The surface covered by this nanobody was a stretch of β-strands and adjoining loops, with exposed aromatic and aliphatic side chains lying among polar groups. It belonged to a beta-lactamase-inhibitor-like PepSY-like domain-containing protein from Bacteroidota.

Target sequence: MAAILISGACTRANGQNRTKEAPEKVAIYLRSIEIKKEKHLLMFDSNGNFATDSLKTIIRAGGSVFWELDPSSGIKKIERIYPSRARKIFTEDAKKQVFGKGFKLKVPDNIPENTEEEYIIEYIDQDNLNVKIDPYIRIED

Starting nanobody: DVQLVESGGGLVQPGGSLRLSCAASESTEDYTFIAWYRQGPGEQRELVAVINRQSNAFYADSVKGRFTISRDNAKNMVYLLMSNLRPEDTAVYYCNRIGRGPWGQGTQVTVSS

Here is the predicted structure of the unmutated complex.
């Protein structure tokens, strides 16, 4: 079964003007779930968007993106968060935070509006399986 | 910080209905997501339902079609309406913000004939 995507107010793909500005900080919360006996990543962001595996998260150029594990998330740890192909928004991999299990990416200041990048979250689930999921980040103002 | 307090649990027969309440000490409009979780005997806590600010909702497959999460911002309340309850829905139910511990006391739901 394909991932269930529910559109949020901040994630319209048609490029129409919005009444809200893109945030300077966004947190992405992760949870392992099972759909038809297959493991998937349920993702929620602090802008109110959620999706299975393919979340698109909106951030302002120069902003900060945080990845955090929900308590009882079914995820033992995040191994690495890095760009899928090119380094447009991810000029470097996201960095593990000093305390806790989270990761952070500082977005460069001069990324053009509407730049979109597929990236990889690599993590270890409760069954010690290494899993990779390819969501997206998009720059808006 | 806001406190979230669960209530509305009880004993109910299979096929019955129950509405849980999650009361916030401050405005729920400040929270992007509020969620219901449950923990059955000897089990890990699992996500049941989530609601965002725009009242869009996510449901675990095990409860989809039977449970409804809703919010009333004027009263700073989030609700879980549980219908067609089954014995396997027996658990302590907790509400919390996504990505936030600690947990409250929860409210016990027992589905038994």
């Amino acid at each position: 079964m394909a991932a269930i995507l529910i559109s949020g107010a901040c994630t319209r793909a048609n490029g129409q003007n919005r009444t809200k500005e893109a945030p300077e900080k966004v947190a992405i919360y992760l949870r392992s779930i099972e759909i038809k006996k297959e493991k998937h990543l349920l993702m929620f962001d602090s802008n109110g968007n959620f999706a299975t595996d393919s979340l698109k998260t909106i951030i302002r150029a120069g902003g900060s993106v945080f990845w955090e594990l929900d308590p009882s998330s079914g995820i033992k740890k995040i191994e690495r968060i890095y760009p899928s192909r090119a380094r447009k928004i991810f000029t470097e991999d996201a960095k593990k935070q000093v305390f806790g299990k989270g990761f952070k990416l500082k977005v460069p200041d001069n990324i053009p509006e509407n730049t979109e990048e597929e990236y990889i979250i690599e993590y270890i689930d409760q069954d010690n399986l290494n899993v990779k999921i390819d969501p997206y980040i998009r720059i808006e103002d | 910080d806001v406190q979230l307090v669960e209530s509305g649990g009880g004993l109910v027969q299979p096929g019955g209905s129950l509405r849980l309440s999650c009361a916030a000490s401050e405005s729920t409009e400040d929270y992007t997501f509020i969620a219901w979780y449950r923990q059955g005997p000897g089990e890990q806590r699992e996500l049941v339902a989530v609601i965002n600010r725009q009242s869009n909702a996510f449901y675990a497959d095990s409860v989809k079609g039977r449970f409804t999460i809703s919010r009333d911002n004027a009263k700073n309340m989030v609700y879980l309406l549980m219908s067609n309850l089954r014995p396997e829905d027996t658990a302590v139910y907790y509400c919390n913000r996504i990505g936030r511990g600690p947990w409250g006391q929860g409210t016990q739901v027992t589905v038994s004939s």

All structures and outcomes were computed, so each verdict came from a predicted interface and none from an experiment. Residues are numbered sequentially along each chain, without an antibody numbering scheme.

At the start, the binder's Phe33 (CDR1), Val50 and Phe58 (CDR2) and Ile98 (CDR3) together covered the target's Tyr29, Leu42, Phe44, Gly48 and Phe50. Each mutant was made from, and compared with, the best design so far.

## Mutant 1

F33H+F58L was predicted to be deleterious and was dropped. Both binder phenylalanines had rested against target Phe50, with Phe33 also covering Phe44 and Gly48, and Phe58 reaching Leu42. The mutant could not be placed reliably on the target. A polar imidazole and a smaller leucine probably suited this hydrophobic patch less well.

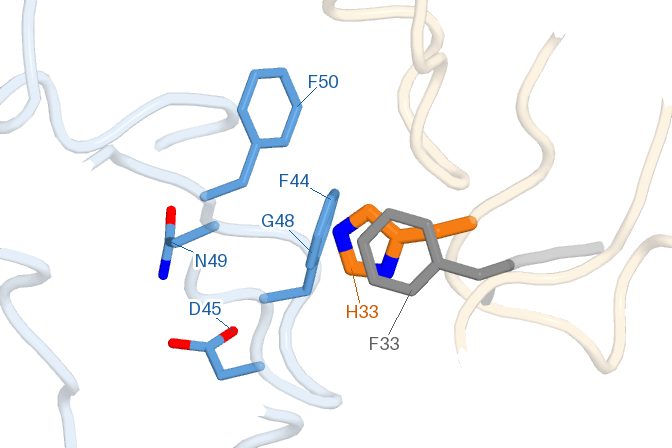
F33H beside target Phe44, Gly48 and Phe50, with the old side chain in gray, the new one in orange and target residues in blue. In every panel, a dashed line is a polar contact in that particular model; the description keeps to bonds found in a majority of the models.

## Mutant 2

T32I+N56D+G101Y ranked better and became the best design so far. In CDR3, Tyr101 lay against target Pro71, which glycine had only grazed; aromatic rings often pair well with proline. In CDR1, Ile32 gave up threonine's hydrogen bond to the target's Ser46 backbone but touched both Ser46 and Gly48, while Asp56 in CDR2 stayed on target Phe50. The binder also shifted, its Phe33 reaching target Asn49 and its Asp61 hydrogen-bonding to the backbone of target Lys36. Any of these changes could have contributed.

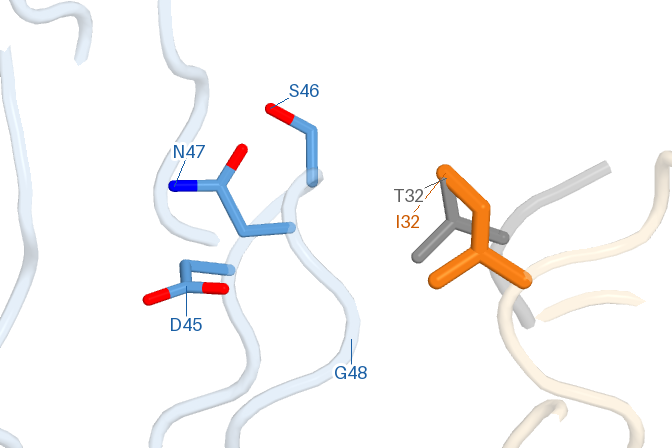
T32I beside target Asp45, Ser46, Asn47 and Gly48.

## Mutant 3

S55G+R100Y was expected to enhance affinity greatly, and both edits were carried forward. Binder position 55, in CDR2, made no persistent contact before or after, and Tyr100 in CDR3 merely brushed target Pro71, as arginine had. Binder Asp56 gained a contact with target Gly15, perhaps because the new glycine let CDR2 bend differently. The contacts did not account for so large a gain.

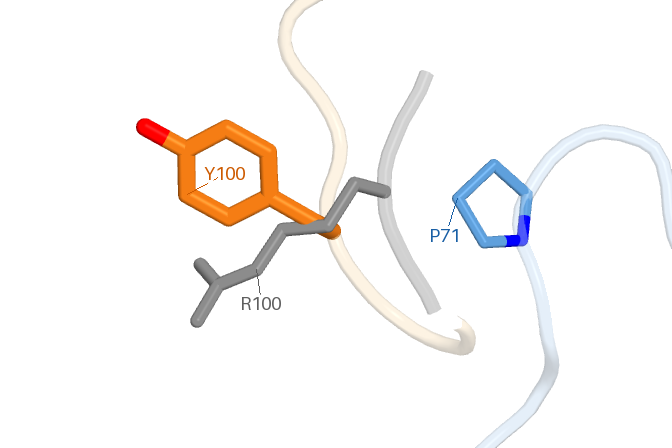
R100Y near target Pro71.

## Mutant 4

The calculation strongly disfavored F33L+I98L. Binder Leu33 still met target Phe44, Gly48 and Phe50 but lost Asn49, while Leu98 kept target Phe44 and lost Tyr29. The backbone hydrogen bond from binder Gly99 to target Asp70 also disappeared, although binder Ile32 picked up target Asn47. Since both replacements were hydrophobic, side-chain shape appeared to matter.

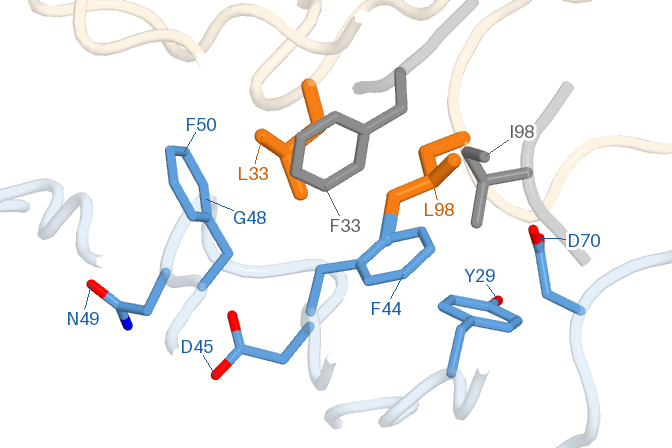
F33L+I98L among target Tyr29, Phe44, Asn49, Phe50 and Asp70.

## Mutant 5

T28L+F33N+A57T was predicted to diminish binding sharply. Binder Asn33 formed a hydrogen bond to the backbone of target Asp45, replacing the ring's packing across Phe44, Gly48, Asn49 and Phe50. That was probably a poor exchange, and binder Arg53 also came near the like charge of target Lys20. Binder position 28 still had no stable contact, and position 57 still only skimmed target Phe50.

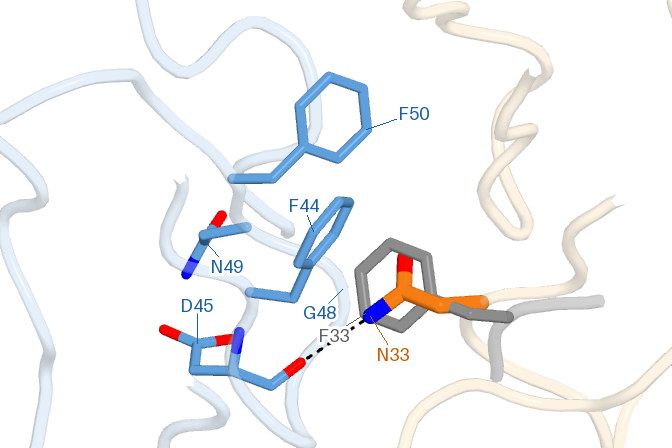
F33N beside target Phe44, Asp45, Gly48 and Phe50.

## Mutant 6

V50E+F58M ranked far worse. Binder Val50 had sat on target Phe44, and Phe58 on target Ile33, Leu42 and Phe50; the mutant had no dependable binding mode. Burying a carboxylate against an aromatic ring would be costly, and a flexible methionine may have replaced the flat phenyl group poorly.

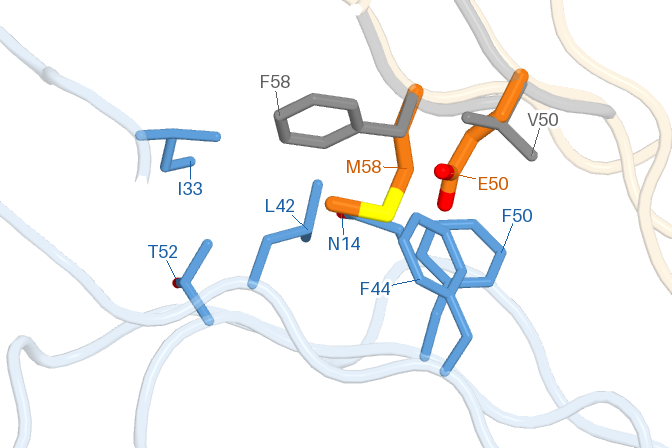
V50E+F58M laid onto the earlier design's pose, near target Ile33, Leu42, Phe44 and Phe50.

## Mutant 7

G99N+Y101F was expected to reduce affinity. Binder Asn99 touched target Tyr29 and hydrogen-bonded to Glu68, but glycine's backbone bond to target Asp70 was gone, and Phe101 did not hold tyrosine's place on target Pro71. Binder Tyr37 also lost its bond to Asp70, and Phe33 its contact with target Asn49. The new interactions apparently did not repay those they displaced.

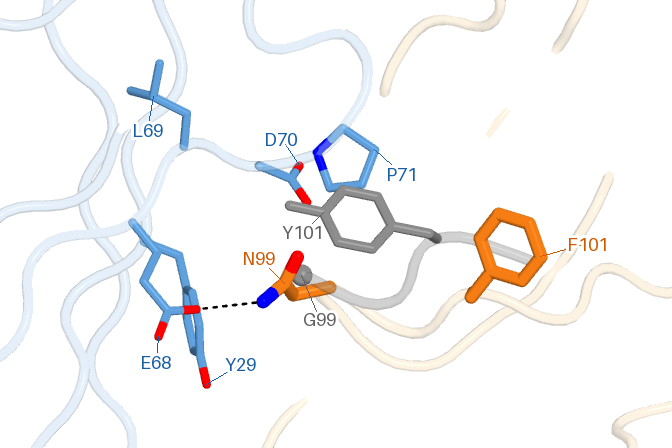
G99N+Y101F beside target Tyr29, Glu68, Asp70 and Pro71.

## Mutant 8

F33S+A57Y was predicted to be highly deleterious. No convincing complex emerged, leaving only the old contacts to interpret. Serine was probably too small and polar to replace binder Phe33 over target Phe44 and Phe50. The effect of a bulky tyrosine at binder position 57, where alanine had scarcely met Phe50, could not be separated out.

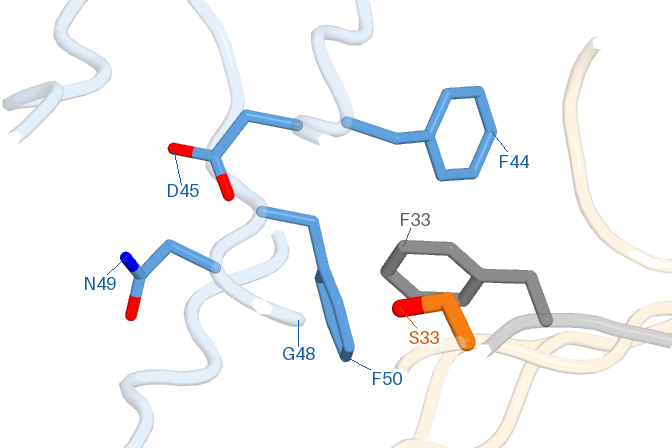
F33S beside target Phe44, Gly48, Asn49 and Phe50.

## Mutant 9

T28L+R53N was favored by the calculation and replaced mutant 3 as the best design so far. Neither binder position, in CDR1 and CDR2 respectively, held a lasting target contact before or after, so the contacts offered no explanation. Removing a positive charge that had approached target Lys20 in some earlier models might have helped.

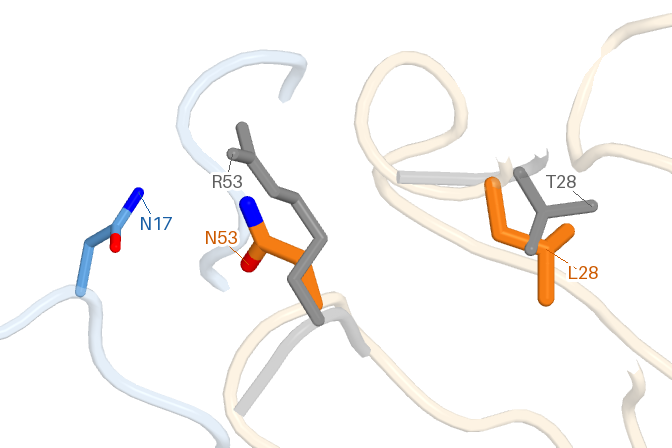
T28L+R53N, shown with target Asn17.

## Mutant 10

F33S+F58W+I98V ranked much worse. Binder Trp58 retained target Ile33, Leu42 and Phe50, and Val98 retained target Tyr29 and Phe44, but Ser33 kept only a glancing contact with target Gly48. The binder shifted, bringing its Asn52 against target Phe50. Loss of the ring at position 33 was the likeliest cause, although the other two side chains may also have fitted less snugly.

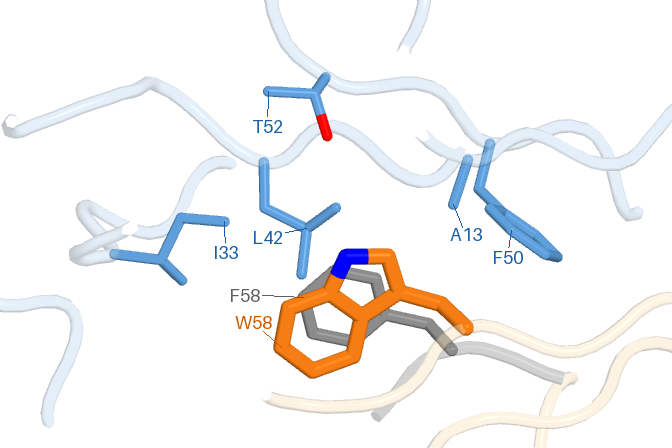
F58W beside target Ile33, Leu42 and Phe50.

## Mutant 11

A57T+I98M was expected to reduce affinity substantially. Binder Thr57, like alanine, hardly touched target Phe50. Met98 stayed on target Phe44 but left Tyr29, and CDR3 lost its hydrogen bonds to target Asp70 and the Leu69 backbone. Contacts around binder Phe33 and Asn52 also rearranged. The resemblance to mutant 4 suggested that β-branched isoleucine helped to position CDR3.

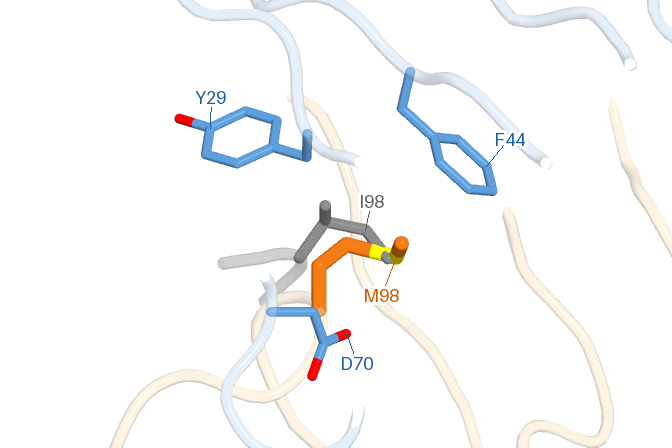
I98M beside target Tyr29, Phe44 and Asp70.

## Mutant 12

D56T+F58V was heavily disfavored by the calculation. Binder Thr56 preserved the contact with target Phe50, whereas Val58 met target Phe44 and Phe50 but no longer Ile33 or Leu42. The binder moved, and its Asp61 lost the hydrogen bond to the backbone of target Lys36. Valine seemed too short to span the patch that phenylalanine had covered.

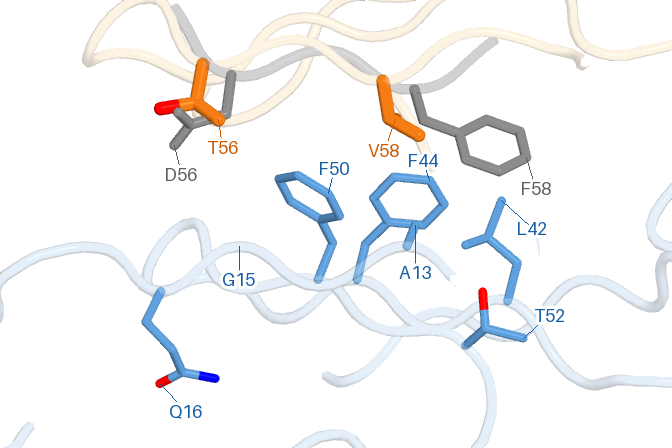
D56T+F58V near target Leu42, Phe44 and Phe50.

## Mutant 13

For V50Y+I98V, the prediction was greatly diminished binding. Both original binder residues had touched target Phe44, with Ile98 also on Tyr29, and the mutant found no well-defined orientation. Because Val98 had kept those contacts in mutant 10, crowding by the much larger Tyr50 was the more plausible cause.

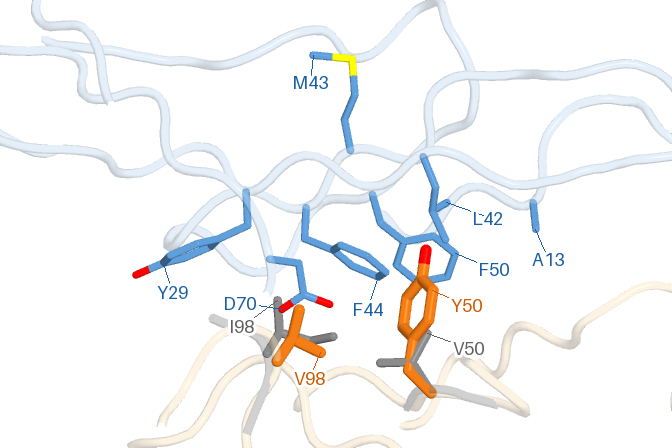
V50Y+I98V laid onto the earlier design's pose, near target Tyr29, Leu42, Phe44 and Phe50.

## Mutant 14

F33N+D56S+Y101S ranked far below the best design so far. Binder Asn33 again traded aromatic packing for a bond to the backbone of target Asp45. Ser56 remained on target Phe50, but Ser101 lost tyrosine's contact with target Pro71 and its hydrogen bond to the Leu69 backbone. New contacts from binder Leu47 to target Phe44 and binder Gln54 to target Asn17 apparently could not offset the missing rings.

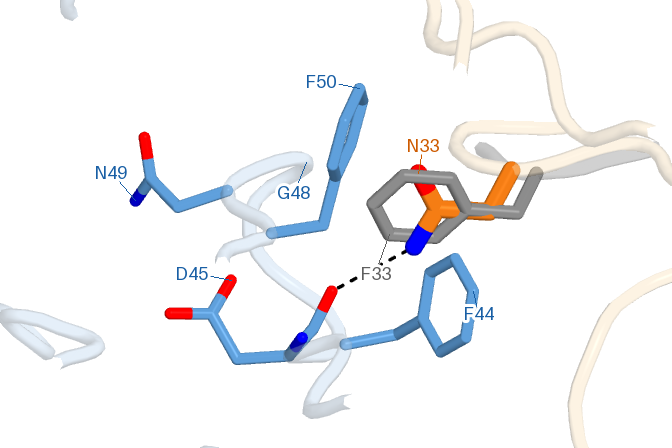
F33N with target Phe44, Asp45, Asn49 and Phe50.

## Mutant 15

N52T+Y100R+Y101V was predicted to be severely deleterious, and its placement on the target was uncertain. Binder Asn52 and Tyr101 had hydrogen-bonded to the target backbone at Gly48 and Leu69, respectively. Threonine may have lacked the reach for the first bond, and valine had no hydroxyl for the second. Restoring binder Arg100, where tyrosine had only brushed target Pro71, also undid part of mutant 3.

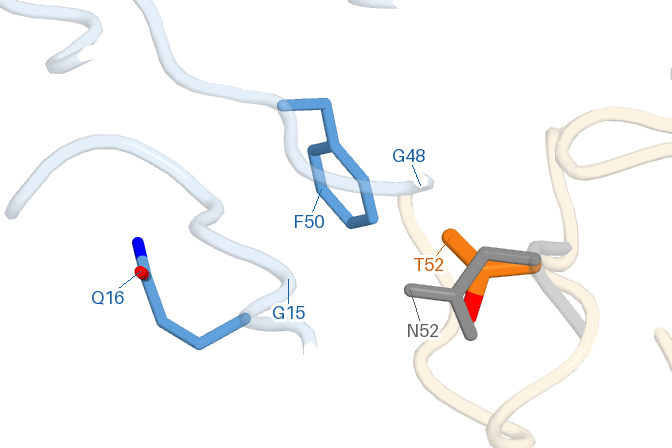
N52T laid onto the earlier design's pose, near target Gly15, Gln16, Gly48 and Phe50.

## What the predictions favored

The best design overall was mutant 9, which carried T28L+T32I+R53N+S55G+N56D+R100Y+G101Y and ranked far above the start, with a confidently modelled interface.

Final sequence: DVQLVESGGGLVQPGGSLRLSCAASESLEDYIFIAWYRQGPGEQRELVAVINNQGDAFYADSVKGRFTISRDNAKNMVYLLMSNLRPEDTAVYYCNRIGYYPWGQGTQVTVSS

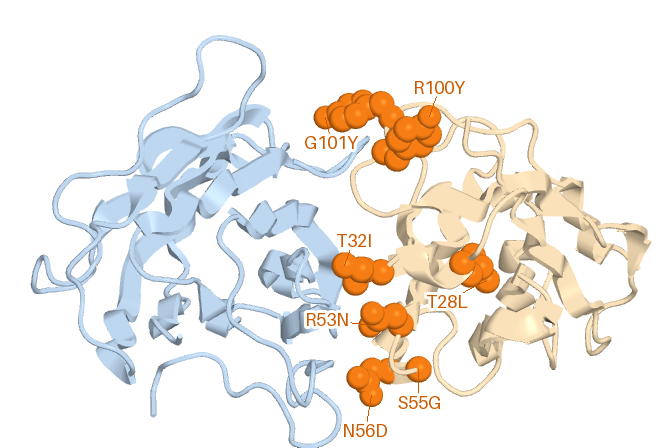
The whole final complex, with the target in pale blue, the binder in pale orange and side chains that differ from the start as orange spheres.

Because edits always came in groups, preferences at single positions remained inferences. The predictions favored a closely fitted hydrophobic center on the binder: aromatic Phe33 over target Phe44 and Phe50, small Val50 on Phe44, aromatic Phe58 across target Ile33, Leu42 and Phe50, and β-branched Ile98 against target Tyr29 and Phe44.

Around that center, they favored hydrogen bonds from binder Asn52 and Asp61 to the target backbone, and from binder Tyr37 and the Gly99 backbone to target Asp70. Tyrosine at binder position 101 supplied both a ring for target Pro71 and a bond to the Leu69 backbone.

The predicted gains came from edits at or beyond the rim that left the central residues intact. The changes to avoid were small or polar replacements for the binder's rings, charge or bulk at its position 50, and even conservative swaps that loosened the hydrogen bonds of CDR3.